# A two-helix minibinder against an insulin-like domain-containing protein

Our target is an insulin-like domain-containing protein from Ignisphaera aggregans, and the sequence we use may be just one domain of it. The site is mostly helical, with leucines, isoleucines and a methionine lying among polar and charged side chains.

Here is the target: MNKLTRFLNTLKLFGFVILDSKNIDIVDMLKNSGLLQLFHIRRLNGYTILGIDSEACEKECDLNCRDGNGKRIRKCYGECIDRCVMDELNIIIRSISRMFQ

And here is our starting minibinder, 63 residues long: SPIEELIGLLERKAEFHRRMARLNRKQAKESSDEELKRALLEAAKENEEKERLNRKAVKKLRA

Backbone model:
Amino acid sequence: MNKLTRFLNTLKLFGFVILDSKNIDIVDMLKNSGLLQLFHIRRLNGYTILGIDSEACEKECDLNCRDGNGKRIRKCYGECIDRCVMDELNIIIRSISRMFQ
Amino acid sequence: SPIEELIGLLERKAEFHRRMARLNRKQAKESSDEELKRALLEAAKENEEKERLNRKAVKKLRA
Repeated sequence: MNKLTRFLNTLKLFGFVILDSKNIDIVDMLKNSGLLQLFHIRRLNGYTILGIDSEACEKECDLNCRDGNGKRIRKCYGECIDRCVMDELNIIIRSISRMFQ
Repeated sequence: SPIEELIGLLERKAEFHRRMARLNRKQAKESSDEELKRALLEAAKENEEKERLNRKAVKKLRA
């Protein structure tokens, strides 16, 4: 199984990928194709964690999951986030597959 | 098509960041606290850069 396929499968299952130094070329590929800004990048103990940037999903779900008093409805918000992030993730995975495989 | 779906996503992200930058700049204009004003203007610049990167990606995909 090649490195890109493993990356996409992991991303699909978990919504994030932990990369070591052997996989930095995936980050370069995303940067050169203009897609890296769709991801949130964190560094931890020599590893790079690459996850879907959920800022827009968070804002949308925060606005849509309020009760009559303006308080967040936790179950609504959690389900909204999961759906919003999964929809974006599927778009990104299918697109990367089309572009590079 | 996956590429058309990606273009749509990038355009939605660009629009989101444009709106956030405009909000940041409006809030900065209304603030009398210089520290808060500076922080809001920095956030606006970050959002404007993200909008630019997403629109650049759309242009590249349509070329």

Every structure and every effect on binding that we discuss is computed, and none is measured. At each step, a script makes one or two swaps in the best design so far, and we compare the result with that design.

## Contacts along the two helices

Step 1 makes two swaps in the binder, E5M in helix 1 and L53Y in helix 2, and the pair is predicted to be very damaging. Beforehand, E5 rests against target I91 and forms a salt bridge with target R94, while L53 lies against target Q37. Afterwards, the model cannot place the binder reliably. One swap removes a charge and the other adds bulk, and we cannot separate their effects.

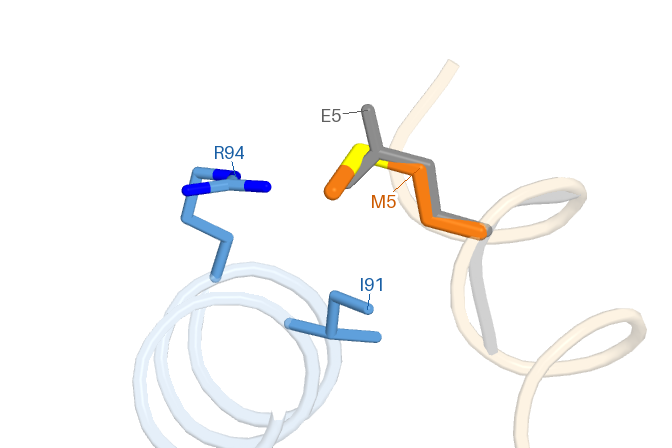
E5M near target I91 and R94, with the variant laid onto the earlier pose; in the close-ups, the old side chain is gray, the new one orange and the target's residues blue. Throughout, dashed lines are the polar contacts of just the one model drawn; some don't hold up in repeat predictions, and the text doesn't count them.

Step 2 is L6Q, in helix 1, and it gives a much poorer predicted binder. The leucine sits against target L35 and S95; with glutamine, no dependable complex emerges. A polar amide is probably a poor substitute for a branched hydrocarbon beside the target's leucine.

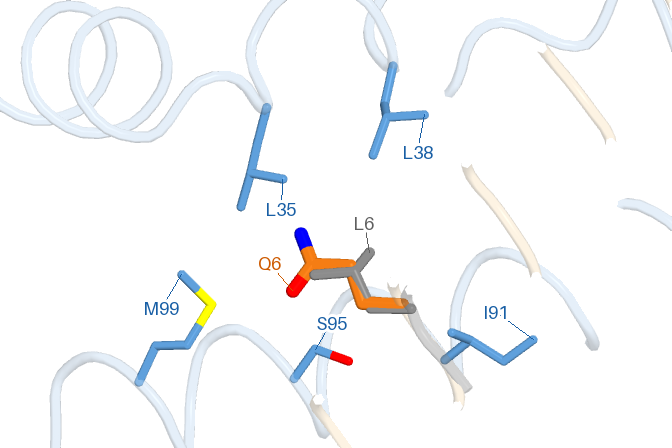
L6Q overlaid on the earlier pose, with target L35, L38, I91, S95 and M99.

In step 3 we move to helix 2 with N54A, which is predicted to bind far worse. The asparagine both leans on target Q37 and hydrogen-bonds to it. Alanine has no side-chain donor or acceptor, and the binder's placement becomes uncertain, suggesting that this polar contact helps position it.

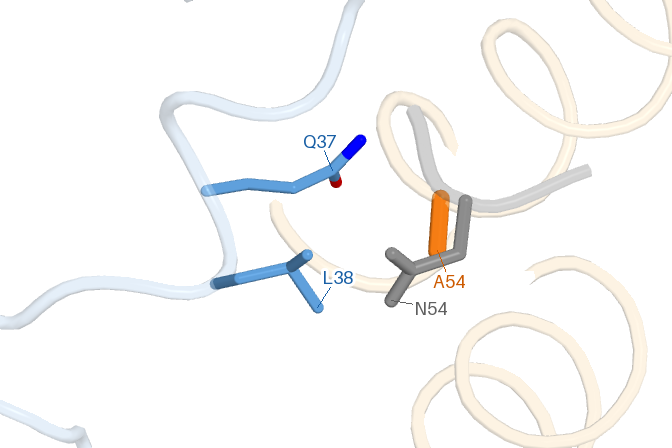
N54A beside target Q37 and L38.

Step 4 combines E5A in helix 1 with K56D in helix 2, and this is predicted to be advantageous. The binder's A5 still touches target I91, although the salt bridge to target R94 is gone. Binder position 56 has no consistent partner on the target, as either lysine or aspartate. These contacts don't explain the gain, but they suggest that the bridge is dispensable. We carry both swaps forward in the best design so far.

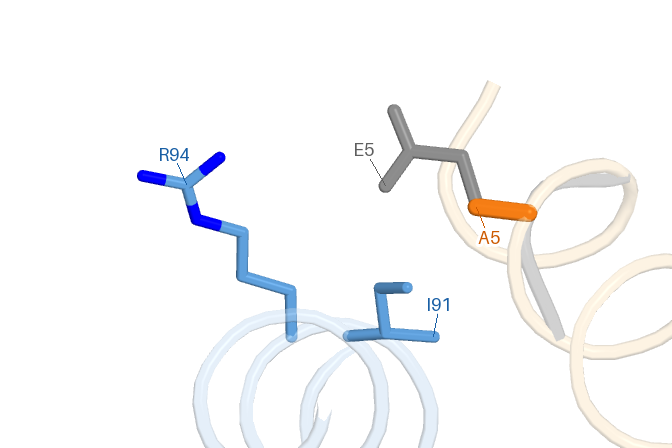
E5A with target I91 and R94.

## The N-terminal loop and the helix faces

For step 5, take P2Q in the binder's N-terminal loop and F16W in helix 1. The result is a far poorer predicted binder. P2 had lain against target R94, with a backbone hydrogen bond to target S95, and F16 had covered target E55, A56 and K59. Now there is no trustworthy arrangement to inspect. A looser loop or an oversized ring could be responsible.

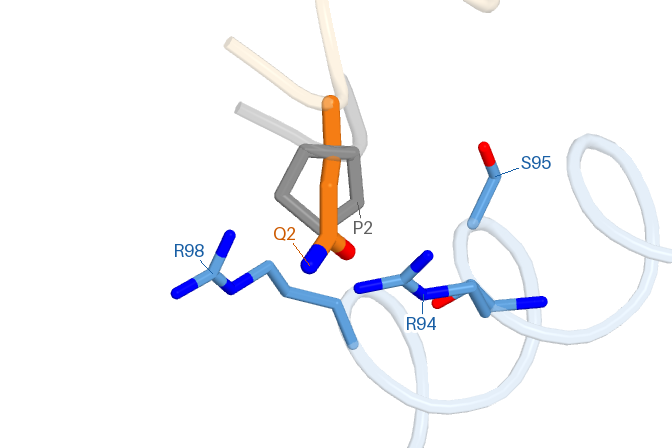
P2Q near target R94, S95 and R98.

Step 6 pairs I3M in that loop with K13Q in helix 1, and the variant is predicted to bind much worse. I3 had contacted target R98 and M99. Look at what K13 had been doing: resting on target L38, hydrogen-bonding to the backbone of target D53, and forming a salt bridge with target E88. The variant has no reliable docking position. Glutamine is shorter and neutral, which makes it a plausible cause, though I3M may contribute.

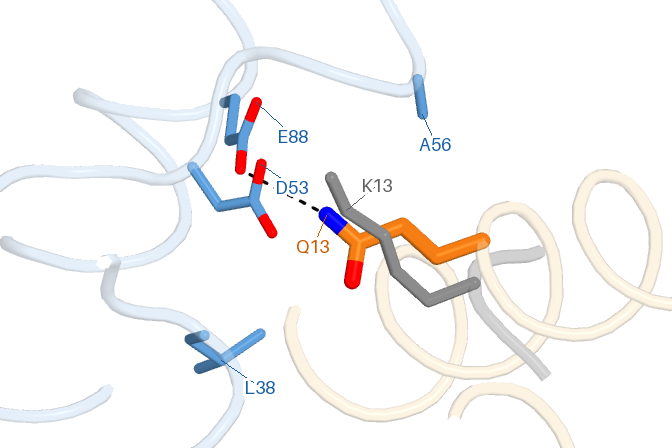
K13Q among target L38, D53, A56 and E88.

Step 7, A57G in helix 2, is predicted to be highly damaging. The alanine's methyl group fits against target G34, whereas glycine only grazes it. Elsewhere, binder P2 shifts from target R94 to S95 and R98, binder A5 leaves target I91, and binder K50 gains a salt bridge with target E55. Removing the methyl probably spoils a close fit, and glycine may also destabilize the helix.

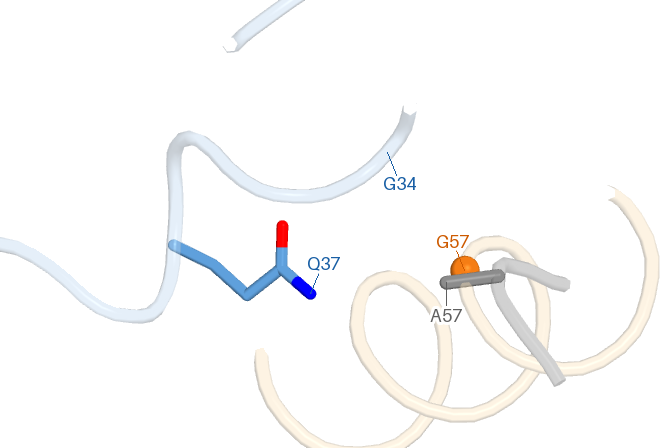
A57G opposite target G34 and Q37.

With step 8 we return to helix 1 for L6M, a much poorer predicted binder. In place of leucine's contacts with target L35 and S95, we get a complex the model cannot settle on. Methionine is hydrophobic too, so greasiness alone seems insufficient. Taken with L6Q, this points to a need for leucine's compact, branched shape.

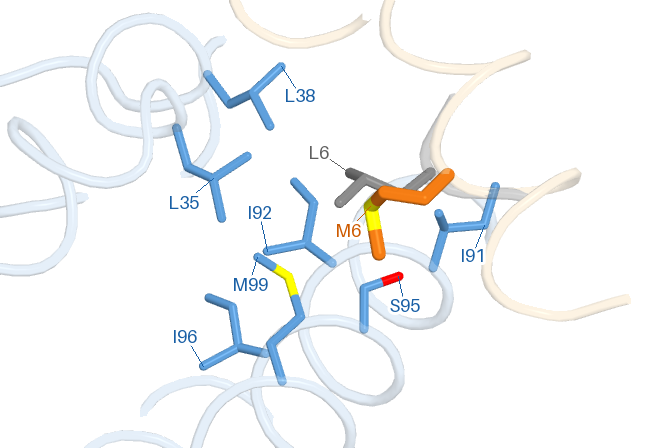
L6M superimposed on the earlier pose, surrounded by target L35, L38, I91, I92, S95, I96 and M99.

Step 9 brings I3F in the loop and L53Q in helix 2, and the design is predicted to bind better. F3 keeps the contacts with target R98 and M99, and Q53 stays against target Q37. Meanwhile, binder P2 loses its contact with target R94 and its hydrogen bond to S95, and binder L61 leaves target M99. An aromatic ring can suit arginine and methionine, and glutamine suits a polar neighbor, but we cannot credit either swap alone. With both, this becomes the best design so far.

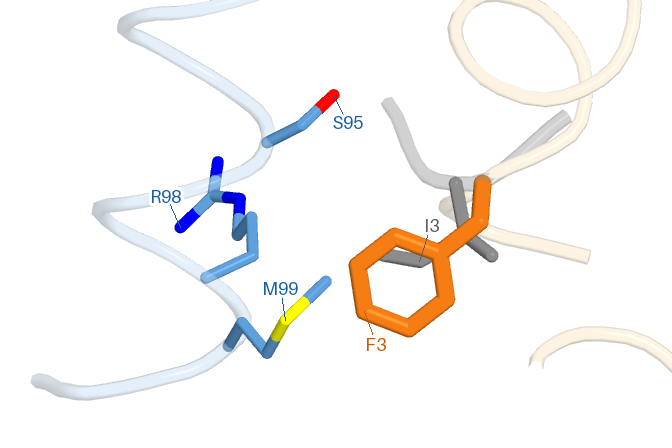
I3F beside target S95, R98 and M99.

## The nonpolar side chains of helix 1 and the loop

Step 10 is F16I, in helix 1, and it is predicted to bind far worse. The phenylalanine spans target E55, A56 and K59; isoleucine contacts target A56, K59 and E60 instead. Binder H17 and K50 pick up target E55, but binder F3 loses target R98, binder L6 loses target L35, and binder N54 no longer nestles against target Q37. Notice how far those losses spread. The flat ring may help seat the whole binder.

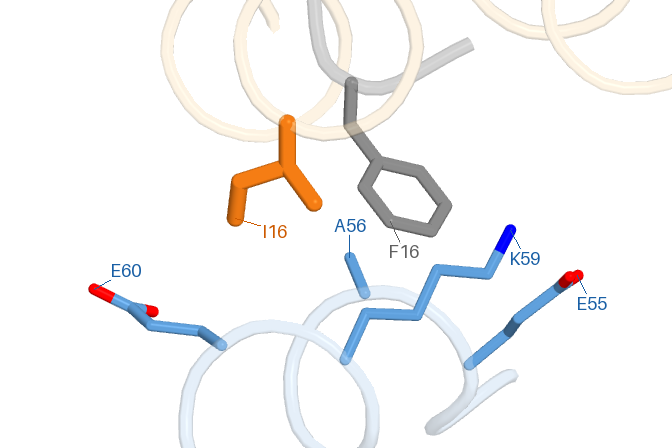
F16I with target E55, A56, K59 and E60.

Step 11 changes two helix 1 leucines, with L6F and L10I, and the prediction is that this is severely damaging. L6 had met target L35 and S95, and L10 had met target L38. The new design cannot be positioned with any certainty. Both replacements are hydrophobic but differently shaped, which fits our reading of position 6, though either could be at fault.

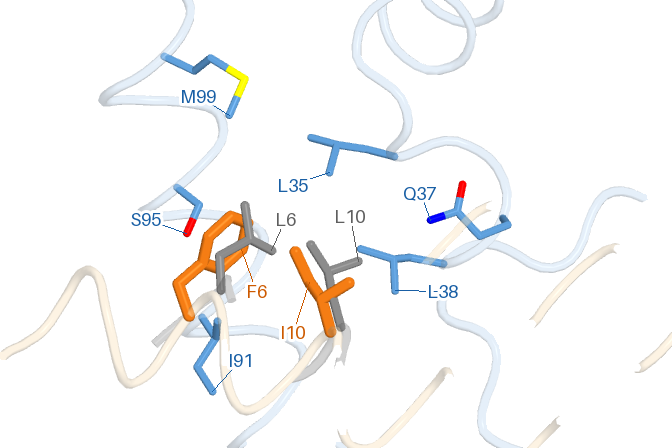
L6F and L10I laid onto the earlier pose, with target L35, Q37, L38, I91, S95 and M99.

In step 12, L10F and M20V, both in helix 1, make a far poorer predicted binder. F10 reaches beyond target L38 to L35 and Q37, and binder L9 also gains target L38. M20 had just brushed target K59, while V20 has no lasting contact. Over on helix 2, Q53 and N54 stop lying against target Q37, and A57 leaves target G34. Perhaps the larger ring wedges that helix away, although the valine's share is unknown.

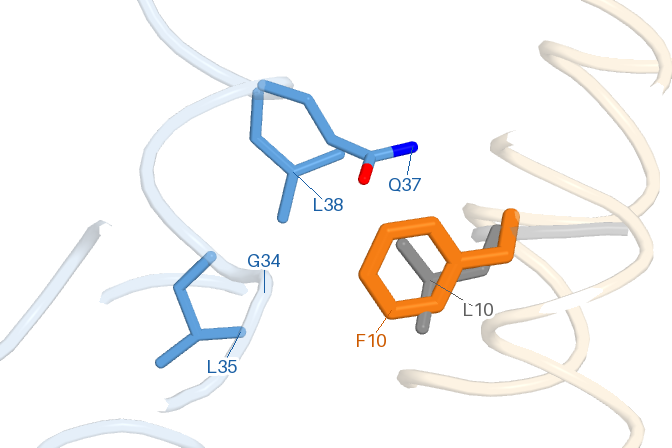
L10F near target G34, L35, Q37 and L38.

Step 13 is F3Y, in the loop, and it is predicted to be tolerated, with essentially no change. Tyrosine lies against target R98 and M99 just as phenylalanine does. The extra hydroxyl apparently adds little and costs little, so the best design so far keeps F3.

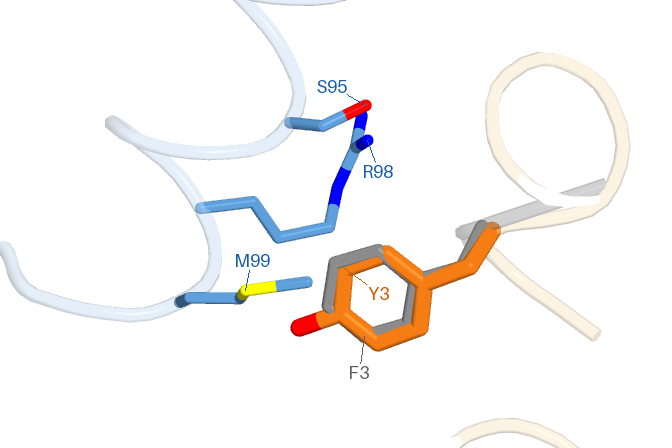
F3Y alongside target S95, R98 and M99.

## Around target Q37, N32 and K59

Step 14 puts N54L into helix 2, and predicted binding is much worse. Leucine still touches target Q37 but cannot make the asparagine's hydrogen bond. Binder Q53 now hydrogen-bonds to Q37, and binder L9 gains target L38, yet these do not make up the loss. The likely lesson is that filling the space is not enough: the bond needs to come from the side chain at position 54.

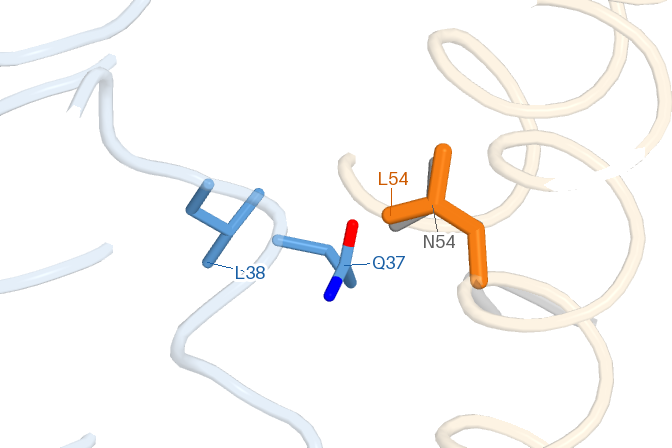
N54L next to target Q37 and L38.

Step 15 joins K29E in helix 1 with N54A in helix 2, and the outcome is a much poorer predicted binder. Binder position 29 has no regular target contact before or after. A54 and Q53 now hydrogen-bond to target Q37 through their backbones, Q53 loses its packing there, and binder L9 gains target L38. Since N54A alone was predicted to be damaging earlier, it is the likelier cause, and backbone bonds seem to be no substitute for the asparagine.

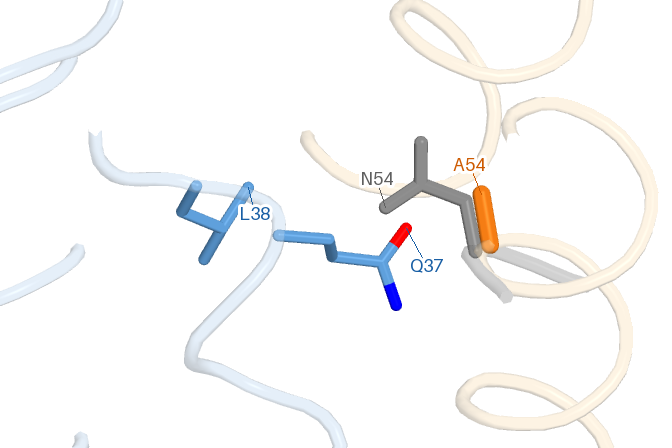
N54A shown with target Q37 and L38.

Step 16 tries L10A with F16W, both in helix 1, and the combination is predicted to bind far worse. The original side chains had covered target L38 and target E55, A56 and K59, respectively. The variant yields no credible complex. Alanine may leave a gap and tryptophan may crowd its patch, but neither has been tried alone.

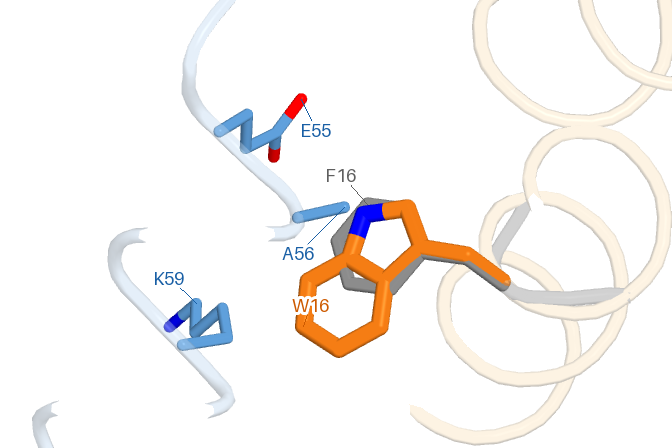
F16W overlaid on the earlier pose, with target E55, A56 and K59.

At step 17, K60R near the end of helix 2 is predicted to be tolerated, leaving things about level. Lysine hydrogen-bonds to the backbone of target N32, and arginine reaches the backbones of both N32 and S33. Binder A57, however, loses its contact with target G34. The gain and loss may offset each other, and we stay with lysine.

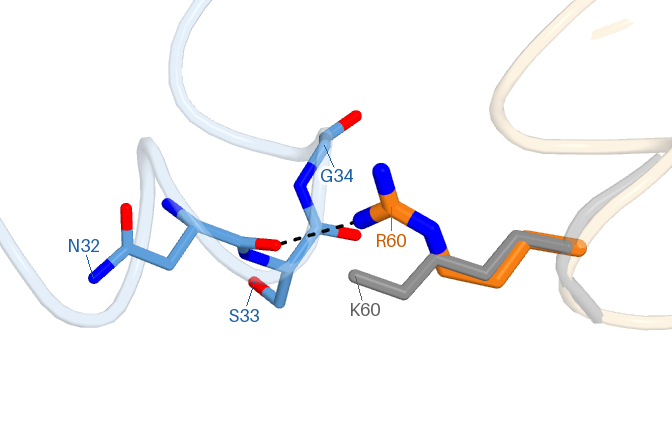
K60R near target N32, S33 and G34.

Step 18 couples L9W in helix 1 with N54A in helix 2, which is predicted to be very damaging. L9 had fitted against target E88, I91 and I92, and N54 had held target Q37. The model now finds no convincing placement. Losing the asparagine could account for that by itself, so we learn little about tryptophan at position 9.

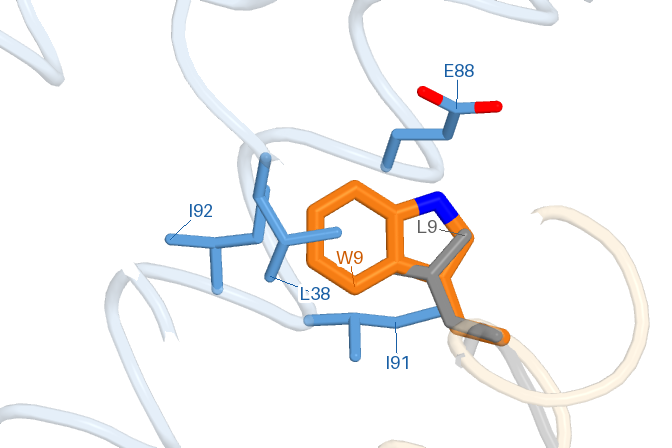
L9W superimposed on the earlier pose, with target L38, E88, I91 and I92.

Step 19 is M20E, in helix 1, and it gives a better predicted binder. Where methionine made only glancing contact with target K59, glutamate forms a salt bridge with it. The new charge also sits close to target E55, which should repel it, but the attraction apparently wins out. We keep this swap.

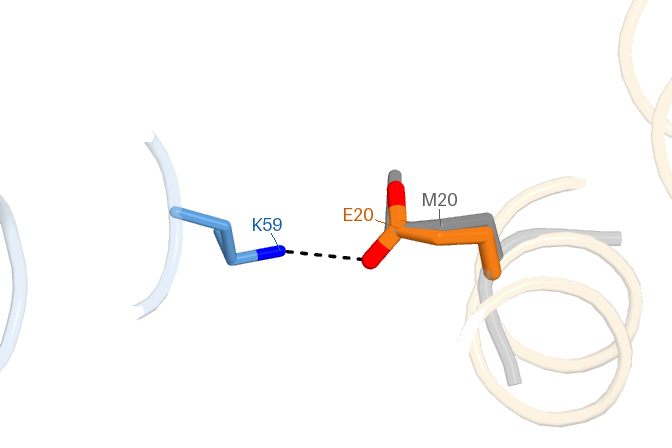
M20E with target K59.

## The whole interface

That last design is the best overall. It carries I3F, E5A, M20E, L53Q and K56D, is predicted to bind far better than the start, and has a confidently modelled interface.

Its sequence is: SPFEALIGLLERKAEFHRREARLNRKQAKESSDEELKRALLEAAKENEEKERQNRDAVKKLRA

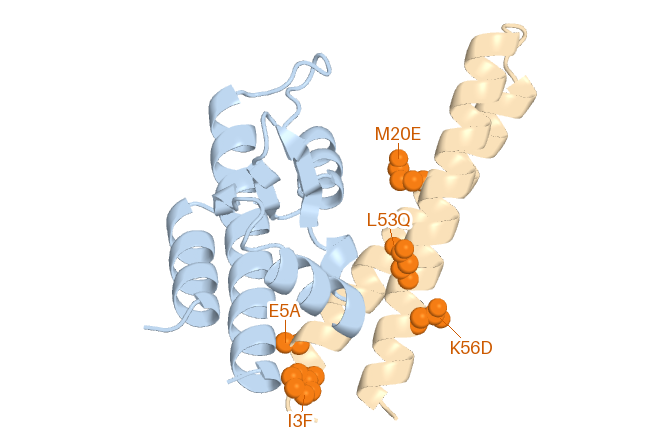
The final complex, with the target pale blue, the binder pale orange and the side chains that differ from the start as orange spheres.

So what does this target want? On the binder's helix 1, the predictions favor leucine at position 6, against target L35 and S95, and phenylalanine at 16, over target E55, A56 and K59. They also support keeping L9, L10 and K13, with its salt bridge to target E88, although those were only changed alongside other positions. At binder position 20, they favor glutamate, facing target K59.

On helix 2, they favor asparagine at 54 to hydrogen-bond with target Q37, and alanine at 57 against target G34. There is more freedom at binder position 60, where lysine or arginine reaches the target backbone, and at loop position 3, where phenylalanine or tyrosine lies against target R98 and M99. The binder's A5, Q53 and D56 belong to favorable pairs, with their individual worth unresolved.

The predictions argue against reshaping L6 or F16, trimming A57 to glycine, and giving up the amide of N54. Be wary, too, of added bulk at binder position 10, where new local contacts come with losses along the other helix.